Nanobody replacements against Immunity protein 8

The nanobody covers a surface of Immunity protein 8, from the Rhizobium/Agrobacterium group, made of a few strand residues, neighbouring loops and a long C-terminal stretch. That stretch begins with aromatic and acidic side chains and ends in a tail of small residues. Every structure and binding outcome here comes from computation, and none is measured in an experiment.

Target sequence: MRAEIKSYSMVGGELANYWPDDPTDFCVGMDVTVGVIGGEGGDIFSFEVCSPKWFHKNRVDKPTFARHVLFVNEYDEAAIKLAVQQLVNSVFGETWDEIATTLARYMFWEFEDYDVSSPSA

Starting nanobody: QVQLQESGGGLVQAGGSLRLSCTTSGFTVYRAVMSWFRQAPGEEREFVGAIRRFGSRIDYADSVKGRFTISRDNAKNTFYLQMNSLKTEDTAVYYCARLYRRAGQGKSYVWGQGTQVTVSS

In silico complex, binder last:
């Protein structure tokens, strides 16, 4: 079983219209819908696209793990999409949950550690 | 604007049935993760069941398995809970909710206002 990207979206606007004030100093949230090849729809995987400059000054004031971050030196929509596409193309599994669990090493899978017993306030 | 509204609650005798409806606007039920929760007086809100995007998976709380059924009507953009073999412990306010989870955030639900279900002995 293989996966494919169904769509991209961006927090707070349309990806096609986004441009950072400084393409070397930015961080933006992005969503990708990924599902089985030829199947309808998929699950949402989210991540941040950050420049190392932005991340250094805004997130690292002590030893810090970075989770679900795609680092780019300079904002480039095509390069970002190519990197995500290469990741999705590299995964395979016998079940969707196997594929999604592998993708969850890189992007936040909406069902990662999902616990229905604890609704958020 | 995302809105959810429950209906179909009421008074029913034990062993009876009710069907709850969740009418939605501002999003497509088929492409969303939809859930039912309930809250008895003096208790915390409790998971009842959920349907994932595109109907890919339906989960139920153990306490309602085999008695309750989740469904949707895509043409009406409506989400349902069929409740059969009702017990007095099923007495609660029932809420429909839409789940949204992203990297760096906990669970985020958009809630309806609730509908009262009362099961008399």
């Amino acid at each position: 079983m293989r996966a494919e990207i169904k769509s991209y979206s961006m927090v707070g606007g349309e990806l096609a219209n986004y441009w950072p004030d400084d393409p070397t100093d930015f961080c933006v949230g992005m969503d990708v819908t990924v599902g089985v090849i030829g199947g309808e729809g998929g699950d949402i995987f989210s991540f941040e696209v950050c420049s190392p400059k932005w991340f250094h000054k805004n997130r690292v004031d002590k030893p810090t793990f970075a989770r679900h971050v795609l680092f780019v030196n300079e904002y480039d929509e095509a390069a970002i999409k190519l990197a995500v596409q290469q990741l999705v193309n590299s995964v395979f599994g016998e079940t969707w949950d196997e594929i999604a669990t592998t993708l969850a090493r890189y992007m936040f899978w909406e069902f990662e550690d999902y616990d229905v017993s604890s609704p958020s306030a | 604007q995302v809105q959810l509204q429950e209906s179909g609650g009421g008074l029913v005798q034990a062993g009876g049935s009710l069907r709850l409806s969740c009418t939605t606007s501002g999003f497509t039920v088929y492409r969303a993760v939809m859930s039912w929760f309930r809250q008895a007086p003096g208790e915390e809100r409790e998971f009842v069941g959920a349907i994932r995007r595109f109907g890919s998976r339906i989960d139920y709380a153990d306490s309602v398995k085999g008695r309750f059924t989740i469904s949707r009507d895509n043409a009406k953009n409506t989400f349902y809970l069929q409740m059969n073999s009702l017990k007095t412990e099923d007495t609660a306010v029932y809420y429909c909710a839409r789940l949204y989870r992203r990297a760096g955030q906990g669970k985020s639900y958009v809630w309806g206002q609730g509908t009262q279900v009362t099961v008399s002995s």

Residues are numbered sequentially along each chain, not by an antibody scheme. Each step makes replacements in the template, the best binder so far, which changes only when a variant outranks it.

Step 1. Q: What do R52→V, R101→N and S108→L do together? A: Computed binding goes down sharply. In the template, binder R52 in CDR2 rests against target F111. Binder R101 in CDR3 lies against target F108 and E110 and hydrogen-bonds to the backbone of E110 and E112, while binder S108 has no steady partner. The variant cannot be placed reliably. Shorter side chains may fail to reach the arginines' partners, but no replacement is tested alone.

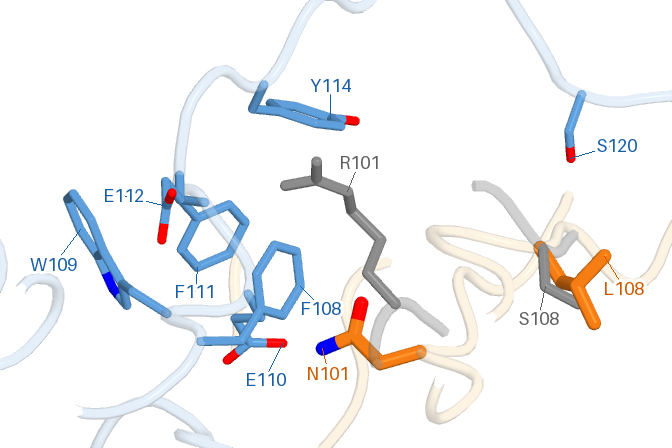
R101→N and S108→L are overlaid on the template's pose near target F108, E110 and E112, with old side chains gray, new ones orange and target residues blue. In every panel, a dashed line is a polar contact in that particular model; the text follows the consensus of the predictions, so the two can differ.

Step 2. Q: How does the template respond to S35→T, R52→Q and R53→K? A: The modelled interaction gets much weaker. Binder S35 has no stable contact here, whereas R52 meets target F111, and binder R53 touches target I44 and forms a salt bridge with E110. Lysine keeps the charge, but neither it nor glutamine has arginine's flat guanidinium group. That loss could matter, though the variant's pose is too uncertain to tell.

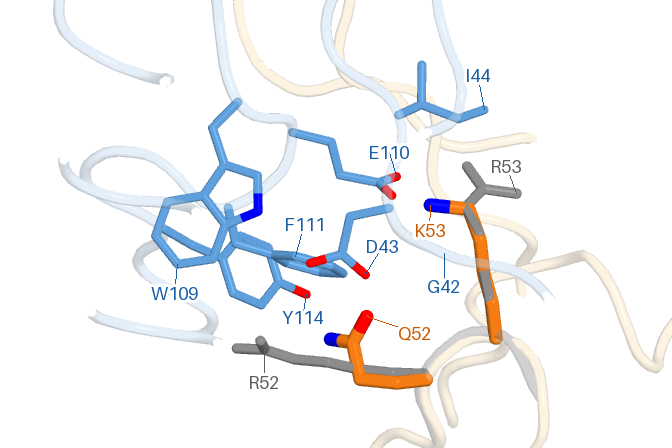
R53→K and R52→Q are overlaid on the template's pose beside target I44, E110 and F111.

Step 3. Q: What follows from Y30→S alone? A: It is predicted to impair binding. The CDR1 tyrosine leans on target E40 and hydrogen-bonds to it, and with serine no dependable pose emerges. The E40 contact may help steady this particular template.

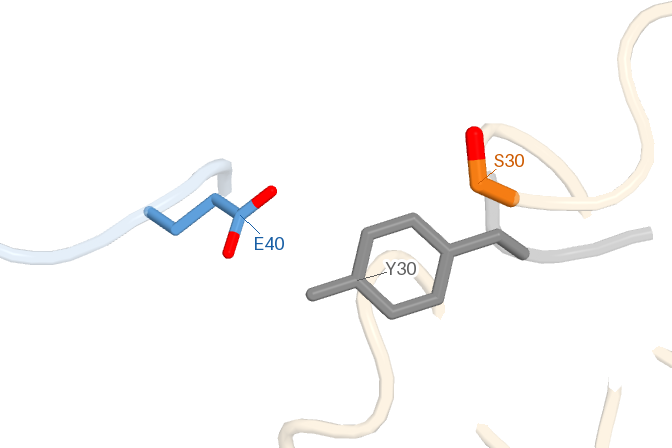
Y30→S is shown with target E40.

Step 4. Q: What is the effect of G106→P in CDR3? A: Computed binding goes up greatly, and this variant becomes the template. Neither glycine nor proline holds a steady contact, but elsewhere binder F37 gains packing against target S118, binder F47 against target S117, and binder R53 against target E110. Proline restricts a backbone that glycine leaves flexible, so it may hold CDR3 in a shape that seats the whole nanobody better.

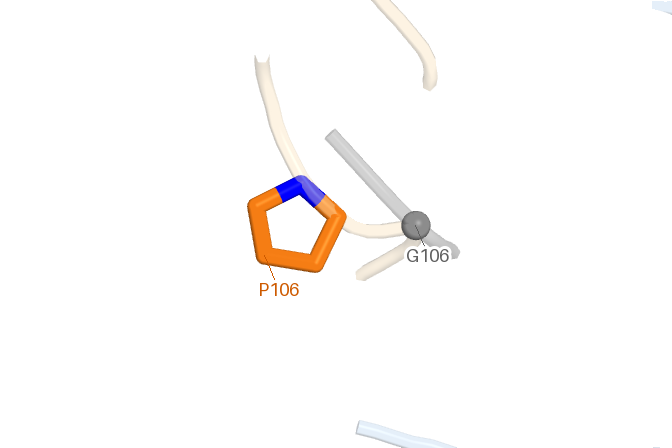
G106→P is shown with no target residue close enough to draw.

Step 5. Q: How do Y30→S, A103→L and K107→A fare? A: The modelled interaction gets weaker, so the template stands. Binder position 30 loses target E40. Leucine at binder position 103 reaches target F47 and H68 but lacks alanine's backbone hydrogen bond to target S46. Binder A107 only grazes target S120, where lysine bonds to the backbone of D115 and S118. Added packing apparently fails to offset the losses, though their individual costs are unknown.

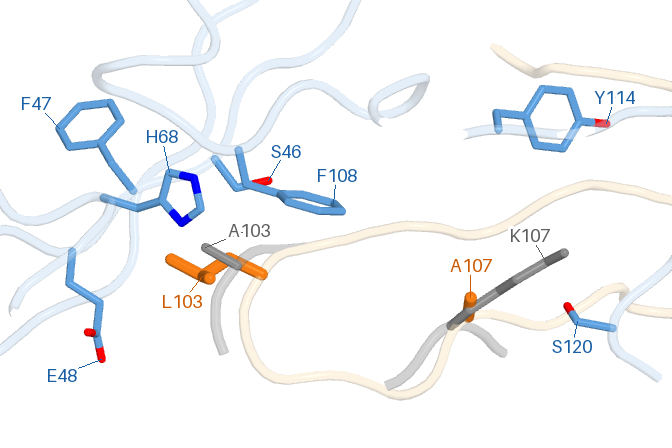
A103→L and K107→A appear with target S46, F47, H68, F108 and S120.

Step 6. Q: What happens with Y30→R, R52→F and R101→K? A: They are predicted to impair binding severely. The original residues engage target E40, F111 and the stretch from F108 to Y114, respectively, and the variant has no trustworthy pose. Positive charge alone may be insufficient at binder position 101, where arginine can bridge several backbone oxygens, but the accompanying replacements cloud that inference.

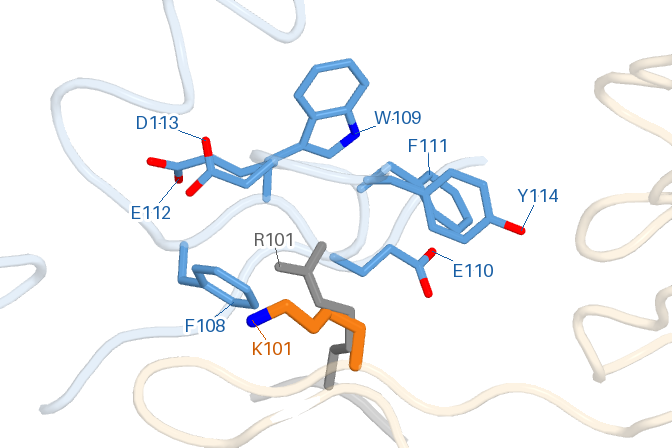
R101→K is shown beside target residues F108 through Y114.

Step 7. Q: Where do R52→M, L99→M and R101→Y lead? A: Computed binding goes down steeply. Binder L99 sits against target Y114 in the template, as does binder R101, while R52 covers target F111. The new contacts cannot be assigned with confidence. Methionine and tyrosine can both pack against rings, but probably cannot reproduce arginine's charge and hydrogen bonding along this acidic loop.

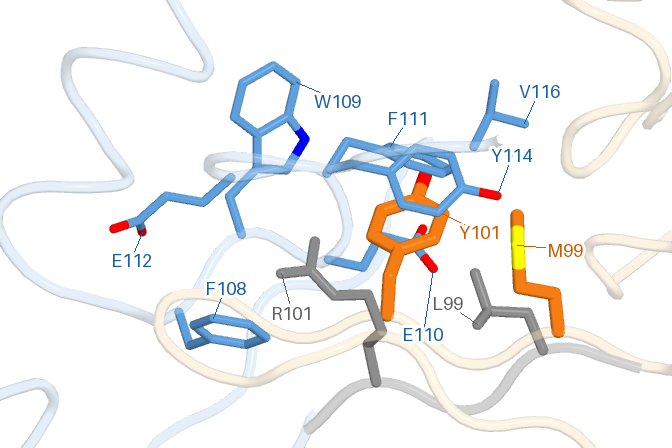
R101→Y and L99→M are overlaid on the template's pose near target F108, E110 and Y114.

Step 8. Q: What comes of Y30→T, A50→S and F in place of tyrosine, Y109→F? A: The modelled interaction gets stronger, and all three enter the template. Binder T30 gives up target E40, so that contact is dispensable here, and binder position 50 still only brushes target V116. Binder F109 keeps target P119 and adds A121, which also gains packing from binder L99 and a hydrogen bond to its backbone from R101. Binder K107 loses its bonds to target D115 and S118. A closer hold on the tail's tip may explain the gain, but no single replacement can be credited.

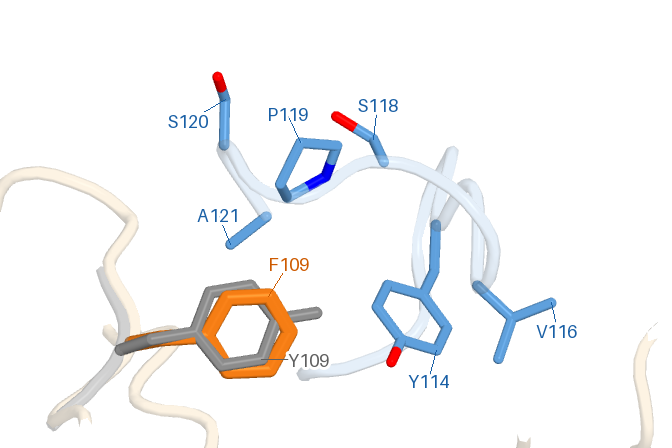
Y109→F appears with target Y114, P119 and A121.

Step 9. Q: What does the reversal F109→Y do by itself? A: Computed binding goes down by a large margin, and F109 stays. The tyrosine still touches target P119 and bonds to the backbone of S118, but target A121 loses its contacts with binder positions 99, 101 and 109. Binder K107 bonds to target D115 again. In this setting, the added hydroxyl seems to favor a less useful arrangement of the tail.

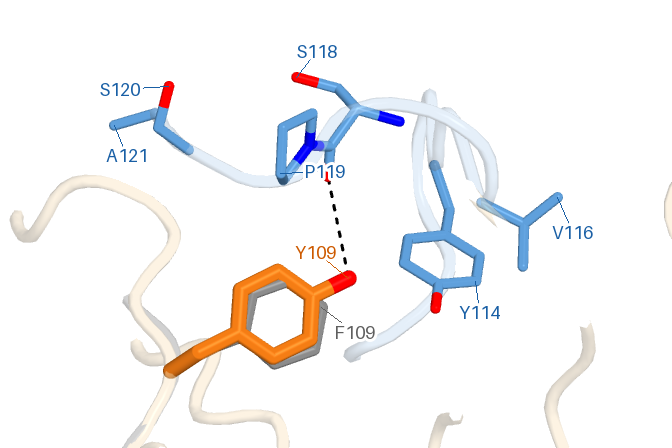
F109→Y is shown with target S118, P119 and A121.

Step 10. Q: What if F109→Y comes with S50→A and K107→G? A: The combination is predicted to improve binding and becomes the template. Binder Y109 now hydrogen-bonds to target Y114 while keeping P119 and A121, and framework R45 also reaches P119. Binder G107 trades lysine's contact with target F108 for a light touch on S120 and A121, and binder A50 remains marginal at target V116. Comparison with step 9 shows that tyrosine's effect depends on binder position 50, 107 or both. Removing the lysine plausibly gives the tail room to settle.

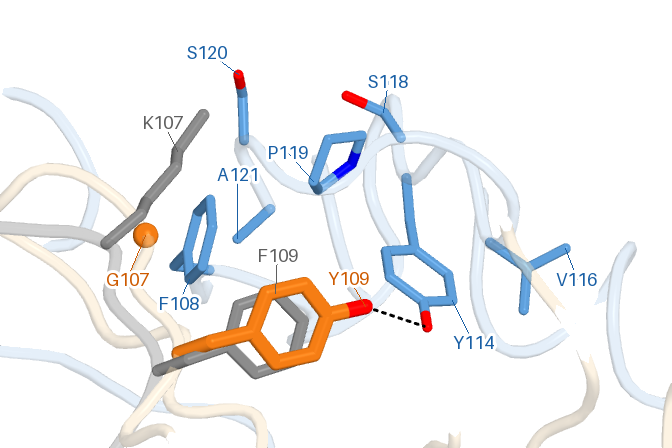
F109→Y and K107→G appear with target F108, Y114, P119, S120 and A121.

Step 11. Q: How does R52→Y alone compare with the template? A: The modelled interaction gets far weaker. Tyrosine still meets target F111, but its neighbours rearrange: binder V33 loses F111, binder L99 switches from target A121 to F111, and binder F37 loses target S117. Touching the ring is evidently not enough. Arginine may offer a cation–π attraction that tyrosine, like the valine, glutamine, phenylalanine and methionine tried earlier, cannot.

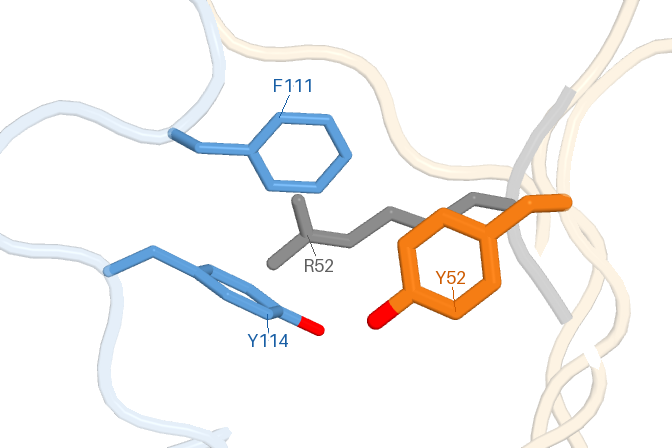
R52→Y is shown with target F111 and Y114.

Step 12. Q: What results from R102→K in CDR3? A: Computed binding goes down markedly. Arginine forms a salt bridge with target D31 and lies across I44 and S46 on the strands. Lysine keeps none of this and merely skims target F108, while neighbouring binder A103 loses its packing and backbone hydrogen bond with target S46. Arginine's reach and forked tip probably pin this part of the loop in place.

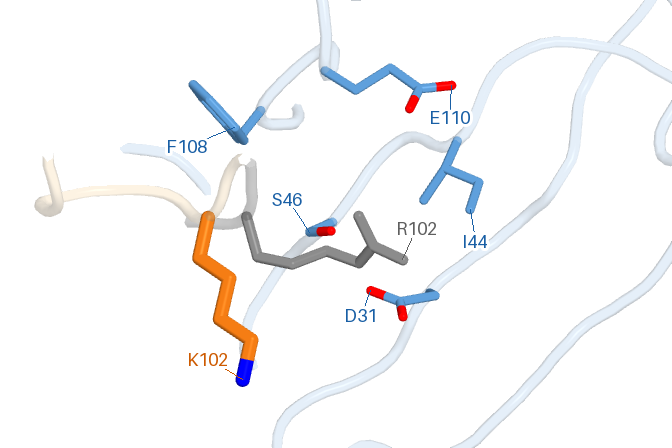
R102→K appears with target D31, I44, S46 and F108.

Step 13. Q: What is the combined effect of S56→G, Y100→I and A103→Y? A: They are predicted to impair binding greatly. Binder positions 56 and 100 have no steady partner before or after. Binder Y103 keeps alanine's contacts and adds target F47, E48, H68 and a bond to the backbone of R67. However, binder R102 loses target S46, and binder R45 loses target P119. These contacts do not readily explain so large a drop; crowding or altered loop shapes may contribute.

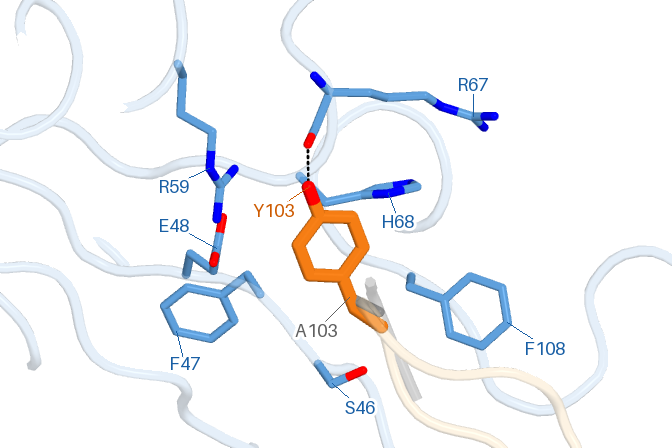
A103→Y is shown with target S46, F47, E48, R67, H68 and F108.

Step 14. Q: How does S35→G in CDR1 fare? A: The modelled interaction gets much weaker. Serine makes only glancing contact with target Y114, and glycine has no steady contact. Nearby, binder F37 loses target S117 and S118, and binder R45 loses target P119. The effect is probably indirect, with serine supporting the framework surface that receives the tail.

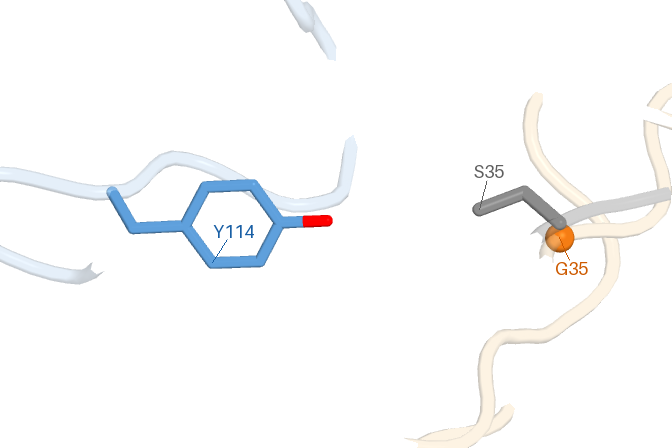
S35→G appears beside target Y114.

Step 15. Q: What does R101→Q do on its own? A: Computed binding goes down heavily. Arginine lies against target F108, E110 and Y114 and bonds to the backbone of E110, E112 and A121, linking the acidic loop to the tail's tip. With glutamine, no reliable pose is found. This suggests a need for the long side chain and its guanidinium group, consistent with the earlier variants carrying asparagine, lysine or tyrosine.

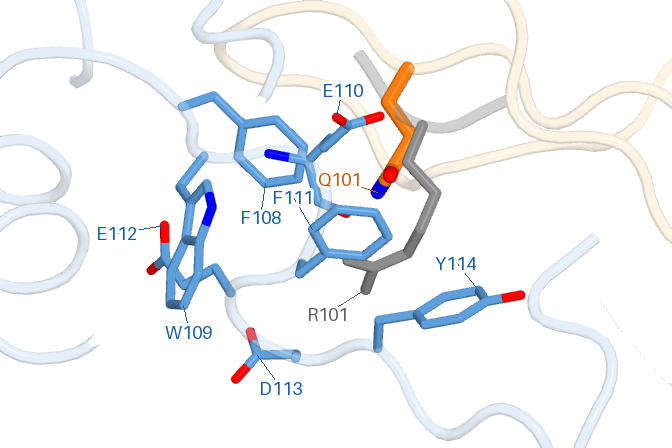
R101→Q is shown with target F108, E110, E112 and Y114.

The best design overall is the template from step 10. It differs from the start by Y30→T, G106→P and K107→G, and its predicted binding is far stronger, with a confidently modelled interface.

Final nanobody: QVQLQESGGGLVQAGGSLRLSCTTSGFTVTRAVMSWFRQAPGEEREFVGAIRRFGSRIDYADSVKGRFTISRDNAKNTFYLQMNSLKTEDTAVYYCARLYRRAGQPGSYVWGQGTQVTVSS

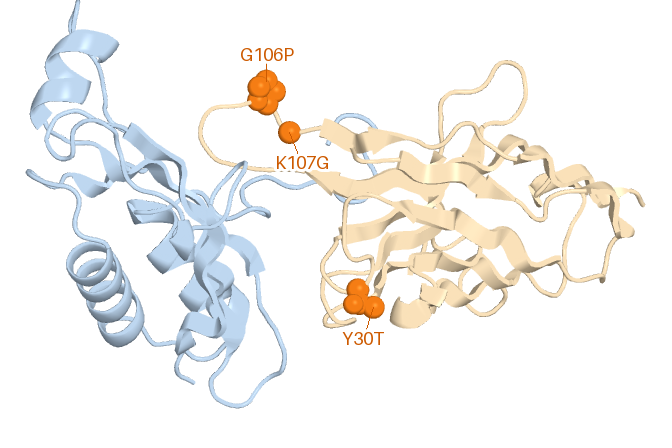
The whole final complex shows the target in pale blue and the binder in pale orange, with side chains that differ from the start as orange spheres.

Against this target, the predictions favor arginine at binder positions 52, 101 and 102, facing target F111, the backbone around E110, and D31, respectively. Each is supported by a single replacement. Binder R53 adds a salt bridge to target E110, although it is never tested alone. Binder V33 helps cover target F111, and binder F54 covers target E40 and G41.

For the target's tail, the predictions favor a largely aromatic and hydrophobic bed of binder F37, F47, L99, Y109 and W111, with S35 retained nearby. Tyrosine at 109 is favored alongside A50 and G107, whereas phenylalanine does better alongside S50 and K107. CDR3 does best with proline at 106, and both variants that enlarge A103 rank lower, though each carries other replacements. The changes to avoid are exchanging the key arginines, even for lysine, adding bulk merely to gain contacts, and trimming a residue just because it scarcely meets the target.